Researcher: The surface this binder covers is mostly helical, with a little strand and loop, and mixes exposed phenylalanines with charged side chains. It belongs to a RelE family toxin from an Actinomycetes toxin-antitoxin system.

The target sequence is: MIRGFGFHPEARAEFFADVEWYDERELGVGARFEIAVREAIDAAVDSPDSWGVWPGWERSPAVRSKRVNGFPYRVVYFVTGEQLAVVAIAYAKRRPGYWRERINP

The starting minibinder, 87 residues long, is: PPSMDEILAAGQQLLDDVLKGRISKATAERQYNEIHGQAAKVADLATDEQSRLLAIVMRRVAKRADLDPNLSFRMAAMLREGKKARQ

Folding the sequences together gives this model.
């Protein structure tokens, strides 16, 4: 049972940078993005094994992603104990797997 | 309890303090949470504009002070519940 979630520092930086980007574009879009990200995290917390494993990732811990509805982003995460660890808020046009070094063996 | 306008002013002051380097991360977090608690008491009386402005200011506080995004998620949820209560 997952009891909570946390952000890798670089994932935290990505989240706030993206929210600020949307806030500067149009009033209200940053709020919608924030809500959509939280809903993606909630879906992962509720069903941590239900979302697709990151393509080509076959090692422990399993790394999965959940689509951020309405925005070209995915929440990249893994589970450690009873916590969900968000390692990236990955923009679709970023190099796939750019966050790999955030996961220590 | 403070009005939403007074809470907005407190948020703007907090942002200025963070931008100017006047306070530590720990102090910024405590003031953030105080503002959240005060806003929760009057969120159902806020206009949509007041709620949107507070959310923007406080997201900027969280970014600049490098706070946990969960604080921002919780404030957004609180403001959304206040909006639902107004309807």
């Amino acid at each position: 049972m997952i009891r909570g979630f946390g952000f890798h520092p670089e994932a935290r930086a990505e989240f706030f940078a993206d929210v600020e980007w949307y806030d500067e574009r149009e009033l209200g879009v940053g709020a919608r993005f924030e809500i959509a990200v939280r809903e993606a995290i909630d879906a992962a917390v509720d069903s941590p094994d239900s979302w697709g494993v990151w393509p080509g990732w076959e090692r422990s811990p399993a790394v999965r992603s959940k689509r951020v509805n309405g925005f070209p982003y995915r929440v990249v995460y893994f589970v450690t104990g009873e916590q969900l660890a968000v390692v990236a808020i990955a923009y679709a046009k970023r190099r796939p797997g750019y966050w790999r070094e955030r996961i220590n063996p | 309890p403070p009005s939403m306008d007074e809470i907005l002013a407190a948020g703007q002051q907090l942002l200025d303090d963070v931008l100017k380097g006047r306070i530590s991360k720990a102090t910024a977090e405590r003031q953030y949470n105080e503002i959240h608690g005060q806003a929760a008491k009057v969120a159902d009386l806020a206009t949509d504009e007041q709620s949107r402005l507070l959310a923007i200011v406080m997201r900027r506080v969280a970014k600049r002070a490098d706070l946990d995004p969960n604080l921002s998620f919780r404030m957004a949820a609180m403001l959304r519940e206040g909006k639902k209560a107004r309807q």

Modeller: The binder meets that surface mainly through helices 3 and 4 and the loop between them. All the structures and effects on binding here come from computation, and none is measured. Each step makes a mutation in the running best and is compared with it.

Researcher: Does F73H undermine what the starting design already does well against the target?

Modeller: Yes, predicted binding is far worse. On binder helix 4, F73 nestles among the target's F5, F7, F15, V37 and I41, and against E34 and R38. With histidine, no reliable bound arrangement emerges. A smaller, polar ring probably suits this largely hydrophobic pocket poorly, and F73 stays.

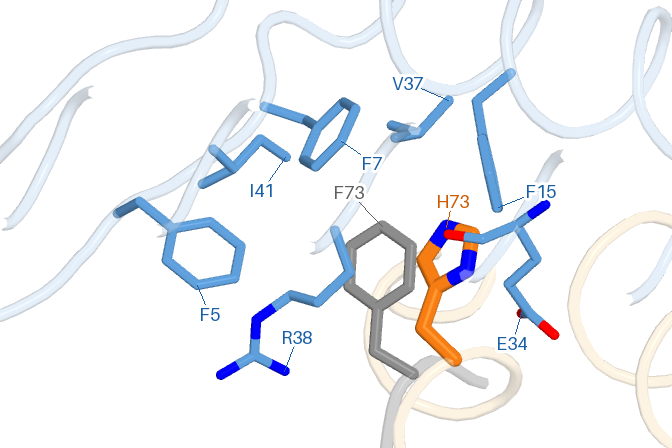
F73H is laid onto the earlier design's pose, with the old side chain gray, the new one orange, and target residues including F5, F7, F15 and I41 blue. Dashes in these pictures mark polar contacts in a single prediction; the discussion ignores those that don't recur across predictions.

Researcher: Should I prioritize R59L when choosing which binders to make?

Modeller: No, deprioritize it; predicted binding falls sharply. R59 on binder helix 3 rests against the target's V19 and forms salt bridges with D23 and E34. Leucine is branched and uncharged, but the variant's placement is too uncertain to show which difference matters.

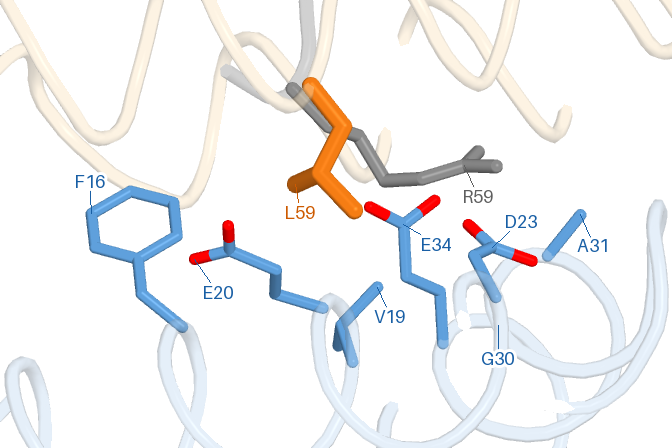
R59L is shown near target residues V19, D23 and E34.

Researcher: What happens to affinity when P69I is introduced into the binder?

Modeller: Predicted affinity rises greatly, making this the running best. P69, early in helix 4, touches the target's F7, R12, F15 and F16. Isoleucine keeps the phenylalanines and lets go of R12, and its branched hydrocarbon may fit those rings better. Elsewhere, binder A62 trades contact with target F16 for a backbone hydrogen bond to R12, while binder R52 and I56 reach target G28 and L27, respectively.

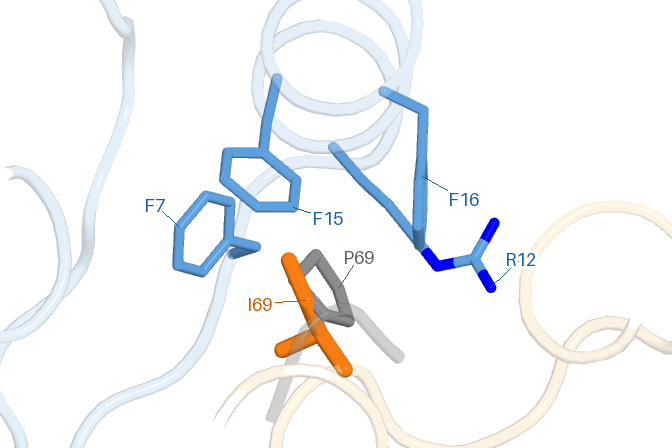
P69I is shown with target residues F7, R12, F15 and F16.

Researcher: Does S72M undermine what the running best does well?

Modeller: Yes, it weakens modelled binding. S72 on helix 4 hydrogen bonds to the target's E34. Methionine replaces that bond with packing against F15, F16 and E34, while binder I56 and A76 lose touch with target D23 and E34, respectively. The longer side chain may crowd the interface, so serine stays.

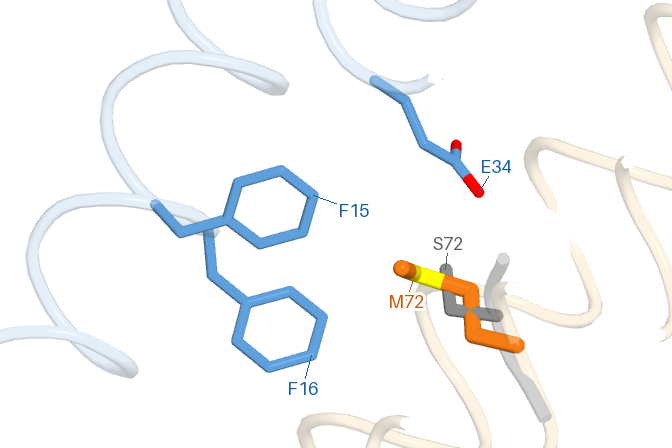
S72M is shown with target residues F15, F16 and E34.

Researcher: Should I give S3T priority?

Modeller: There is no particular reason to; expected binding is about the same. Position 3 lies in a loop at the binder's N terminus, where neither serine nor threonine makes lasting contact with the target. The mutation is not carried forward.

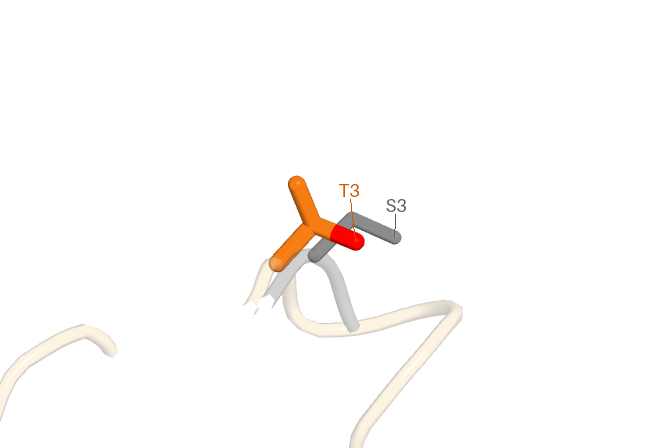
S3T is shown with no target residue close enough to draw.

Researcher: What happens to affinity with K63H?

Modeller: It holds roughly steady in the prediction. K63 on helix 3 lies against the target's F16 and makes a salt bridge with E20. Histidine keeps the F16 contact without the bridge, which suggests that this charge pair is dispensable. The running best retains lysine.

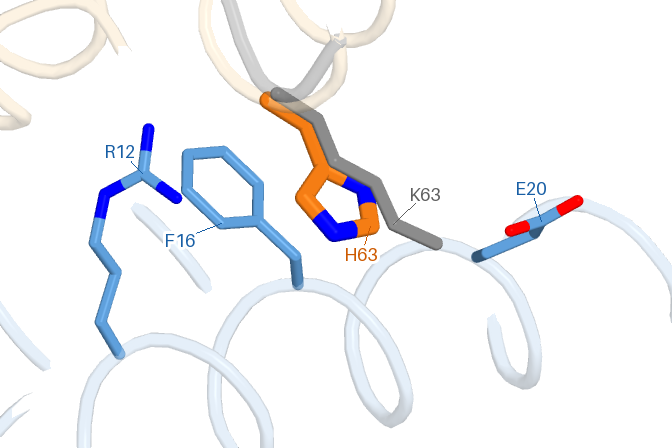
K63H is shown with target residues R12, F16 and E20.

Researcher: Does A62V undermine the running best?

Modeller: No, it builds on it, with better predicted binding, and is carried forward. This helix 3 residue hydrogen bonds to the target's R12 through the backbone both before and after, so the contacts do not explain the gain. Valine may simply fill the local space better.

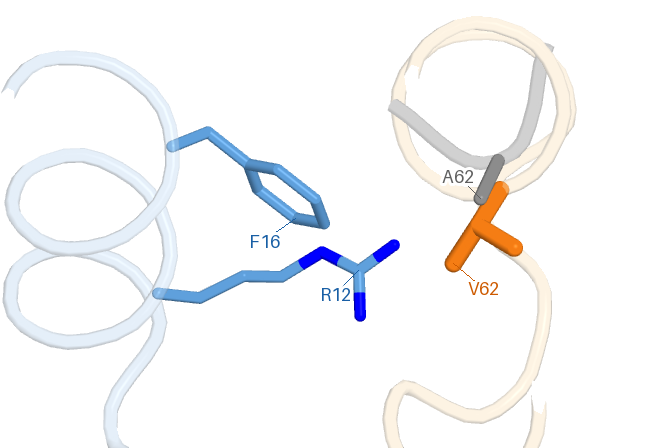
A62V is shown beside target residues R12 and F16.

Researcher: Should R52F be high on my list to make?

Modeller: No, computed binding drops steeply. R52 on helix 3 leans on the target's loop at L27 and G28, whereas the phenylalanine variant cannot be placed with confidence. A hydrophobic neighbour like L27 does not guarantee room for a broad, rigid ring, which may be the difficulty.

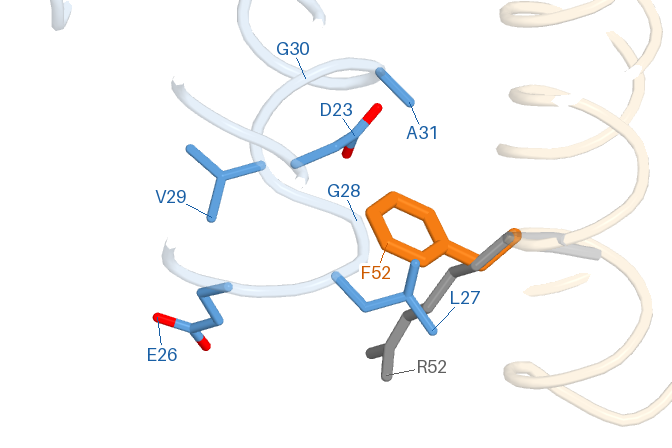
R52F is laid onto the earlier design's pose near target residues E26, L27, G28 and V29.

Researcher: How does affinity respond to D66F?

Modeller: It is predicted to fall a long way. D66, in the loop between binder helices 3 and 4, forms a salt bridge with the target's R12. With phenylalanine there is no dependable model of the complex. Losing the charge could be responsible, as could disturbing the loop with a bulky ring.

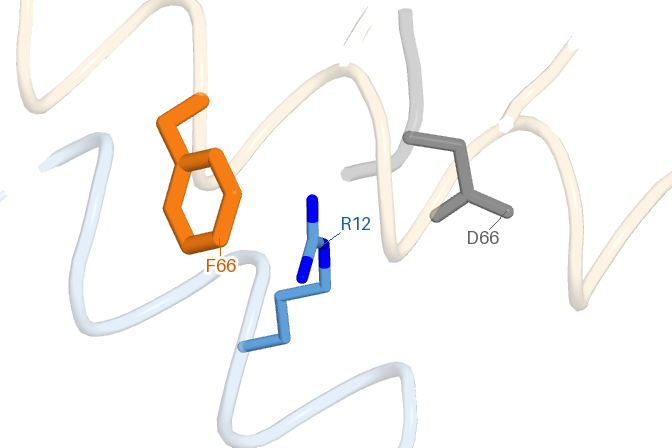
D66F is laid onto the earlier design's pose beside target residue R12.

Researcher: Does K63F undercut what the running best achieves?

Modeller: Yes, predicted binding is weaker. Phenylalanine still touches the target's F16 but cannot form lysine's salt bridge to E20, which pairs with binder R60 instead. Since histidine gives up that bridge at no evident cost, the likelier problem is a wholly nonpolar group beside the acidic E20.

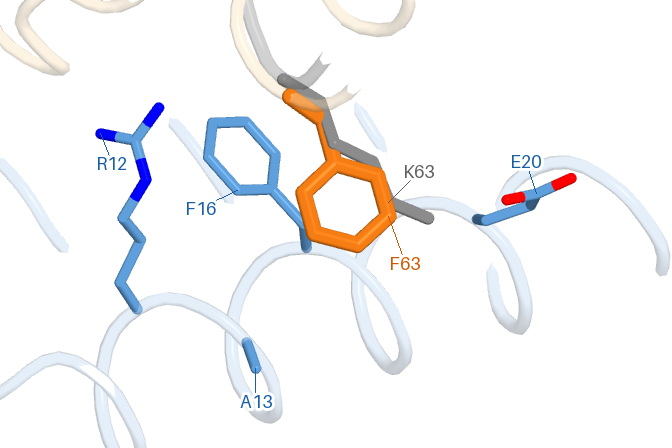
K63F is shown with target residues R12, A13, F16 and E20.

Researcher: Should I prioritize R59E?

Modeller: No, expected binding is much poorer. In the running best, R59 contacts the target's F16 and V19 and pairs with D23 and E34. The glutamate variant has no trustworthy bound position. Repulsion from those acidic target residues is a plausible cause, though it cannot account for the leucine result.

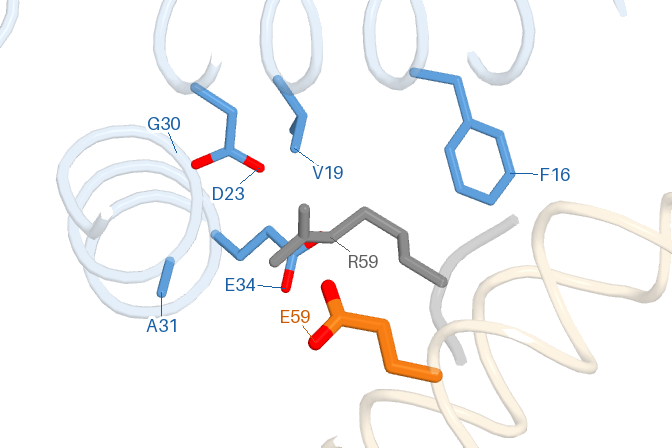
R59E is shown near target residues F16, V19, D23 and E34.

Researcher: What does K63L do to affinity?

Modeller: Modelled affinity falls sharply. As with phenylalanine, contact with target F16 survives and E20 switches to binder R60. Here binder F73 also loses contact with target V37. This again suggests that position 63 prefers some polarity, and the disturbance at F73 may add to the cost.

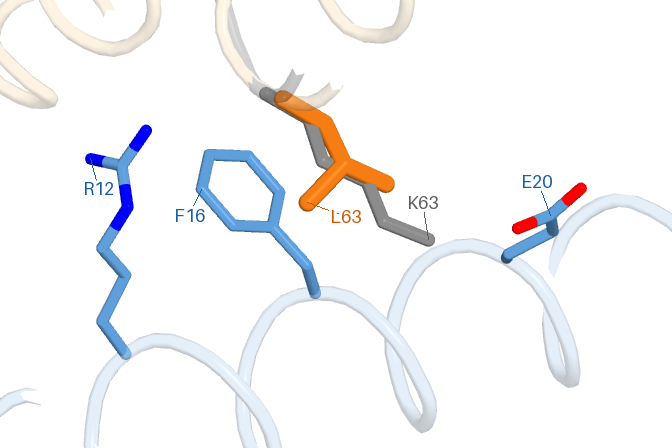
K63L is shown with target residues R12, F16 and E20.

Researcher: Does L67Y undermine the existing fit to the target?

Modeller: Yes, severely, according to the prediction. This binder loop residue keeps its backbone hydrogen bond to the target's R12, but the binder shifts, separating its F73 from target V37 and its A76 from target E34. Accommodating the larger ring may pull helix 4 out of position.

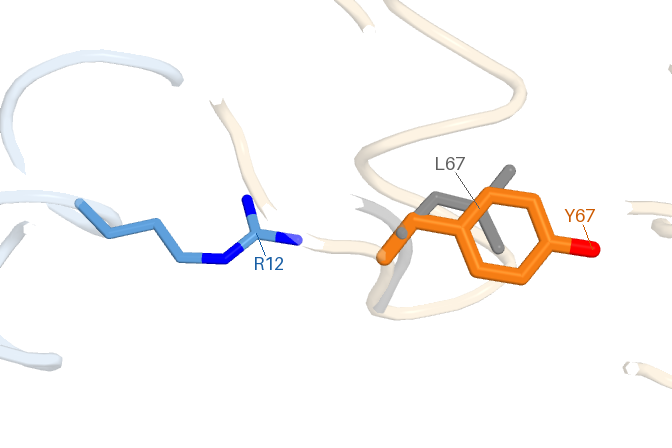
L67Y is shown beside target residue R12.

Researcher: Is S72N one to prioritize?

Modeller: No, predicted binding is far lower. Asparagine preserves serine's hydrogen bond to the target's E34, yet the binder sits differently. Its R52 leaves target G28, and its I56 leaves D23 and L27. As with methionine, extra size seems the likely trouble, even with the bond intact.

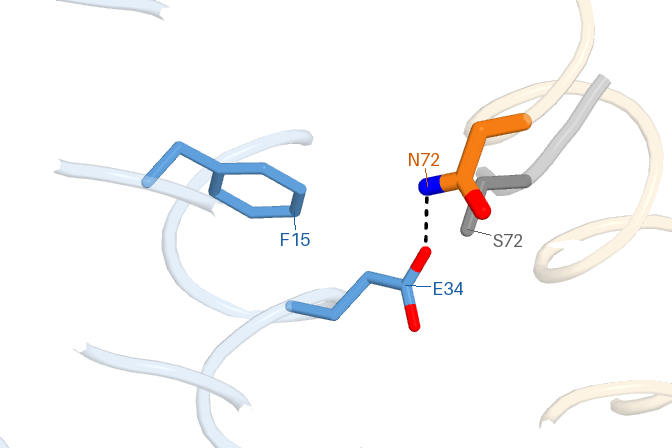
S72N is shown with target residues F15 and E34.

Researcher: What happens to affinity when F73I goes in?

Modeller: Computed affinity drops greatly. Isoleucine reaches only F15 and R38 in the target pocket, giving up F5, F7, E34, V37 and I41. Binder I56 also loses target D23 and L27, and binder R80 loses a salt bridge to E39. Together with histidine, this suggests that the pocket needs both the reach and the nonpolar face of phenylalanine.

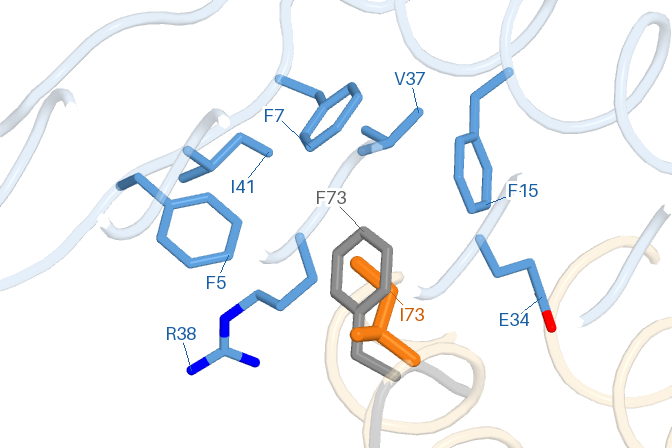
F73I is shown among target residues F5, F7, F15, V37, R38 and I41.

Researcher: Does R52A undermine what the running best does well?

Modeller: No, it improves predicted binding and joins P69I and A62V in the running best. Alanine still touches the target's L27 but not G28, and binder I56 loses its contact with L27. Those losses do not explain the gain. Given the phenylalanine result, a small side chain may be easier to fit against this target loop.

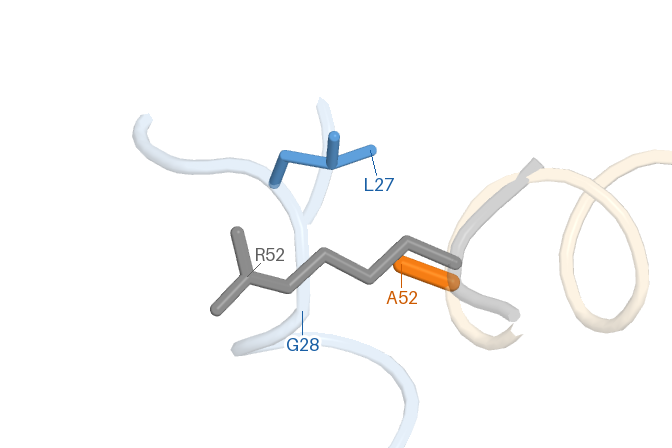
R52A is shown beside target residues L27 and G28.

Researcher: Should I favor R59P when choosing what to make?

Modeller: There is no particular reason to; modelled binding is essentially unchanged, and arginine stays. Proline keeps contact with the target's F16 but gives up the packing against V19 and E34 and the salt bridges to D23 and E34. Losing those bridges therefore cannot by itself explain the leucine and glutamate results. The contacts leave open why proline, usually awkward in a helix, is tolerated.

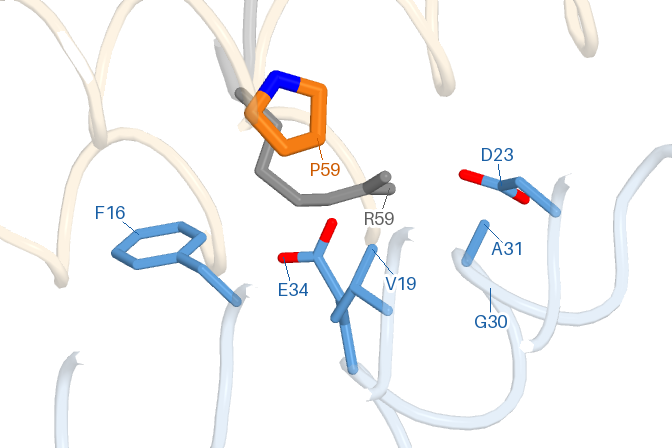
R59P is shown near target residues F16, V19, D23 and E34.

Researcher: Where does affinity go with I56T?

Modeller: It falls in the prediction. I56 on helix 3 rests against the target's D23. Threonine hydrogen bonds to D23 instead, and binder L53 gains contact with target L27. The new bond may not repay the lost packing and the cost of taking polar groups out of water.

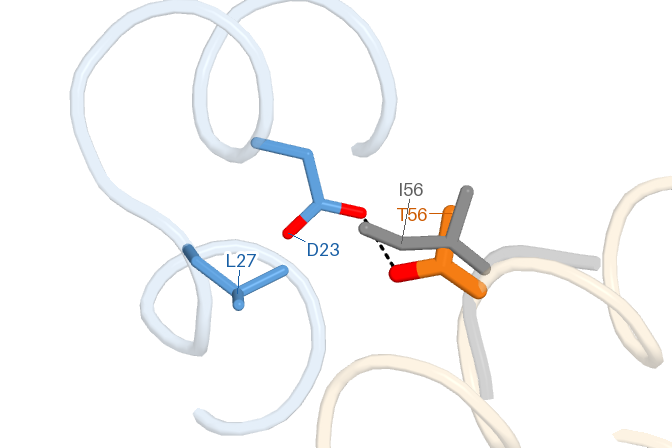
I56T is shown with target residues D23 and L27.

Researcher: Does S72R undermine the running best?

Modeller: Yes, binding is expected to weaken. Arginine exchanges serine's hydrogen bond for a salt bridge to the target's E34 and lies against F16 and E34. Meanwhile, binder R59 loses target F16, binder N70 loses target F5, and binder V62 loses its backbone bond to R12. Once again, a larger residue here appears to displace contacts elsewhere.

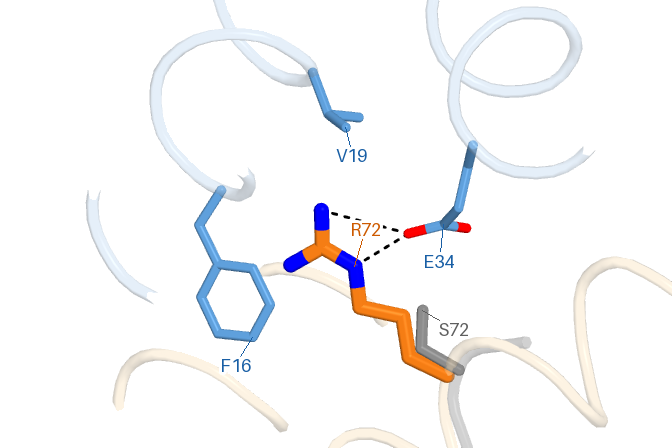
S72R is shown with target residues F16, V19 and E34.

Researcher: Which design ranks best overall?

Modeller: The one carrying R52A, A62V and P69I, which is predicted to bind far better than the start and has a confidently modelled interface.

Its sequence is: PPSMDEILAAGQQLLDDVLKGRISKATAERQYNEIHGQAAKVADLATDEQSALLAIVMRRVVKRADLDINLSFRMAAMLREGKKARQ

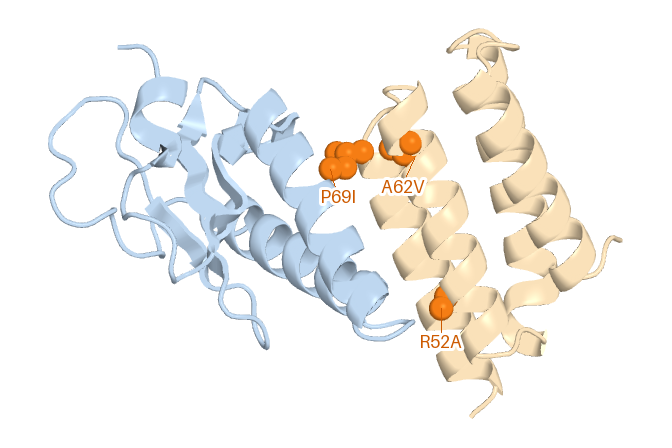
The whole final complex shows the target in pale blue and the binder in pale orange, with the side chains changed by R52A, A62V and P69I as orange spheres.

Researcher: What does this target want from a binder?

Modeller: The predictions favor a hydrophobic centre on helix 4, with F73 filling the pocket around the target's F5, F7, F15, V37 and I41, and I69 against F7, F15 and F16. Beside them, they favor a small serine at 72, hydrogen bonded to target E34. On helix 3 they prefer a small residue at 52, isoleucine at 56, valine at 62, and a polar side chain at 63 that can still lie against target F16. At 59, arginine complements the target's D23 and E34, although proline does about as well. In the connecting loop, they favor keeping D66 and L67 next to target R12.

They argue against replacing F73 with a smaller or more polar residue, enlarging 72, or putting leucine or glutamate at 59, nonpolar residues at 63, or aromatic rings at 52, 66 or 67. A new hydrogen bond or salt bridge does not ensure better predicted binding, so judge each mutation by what happens across the whole interface.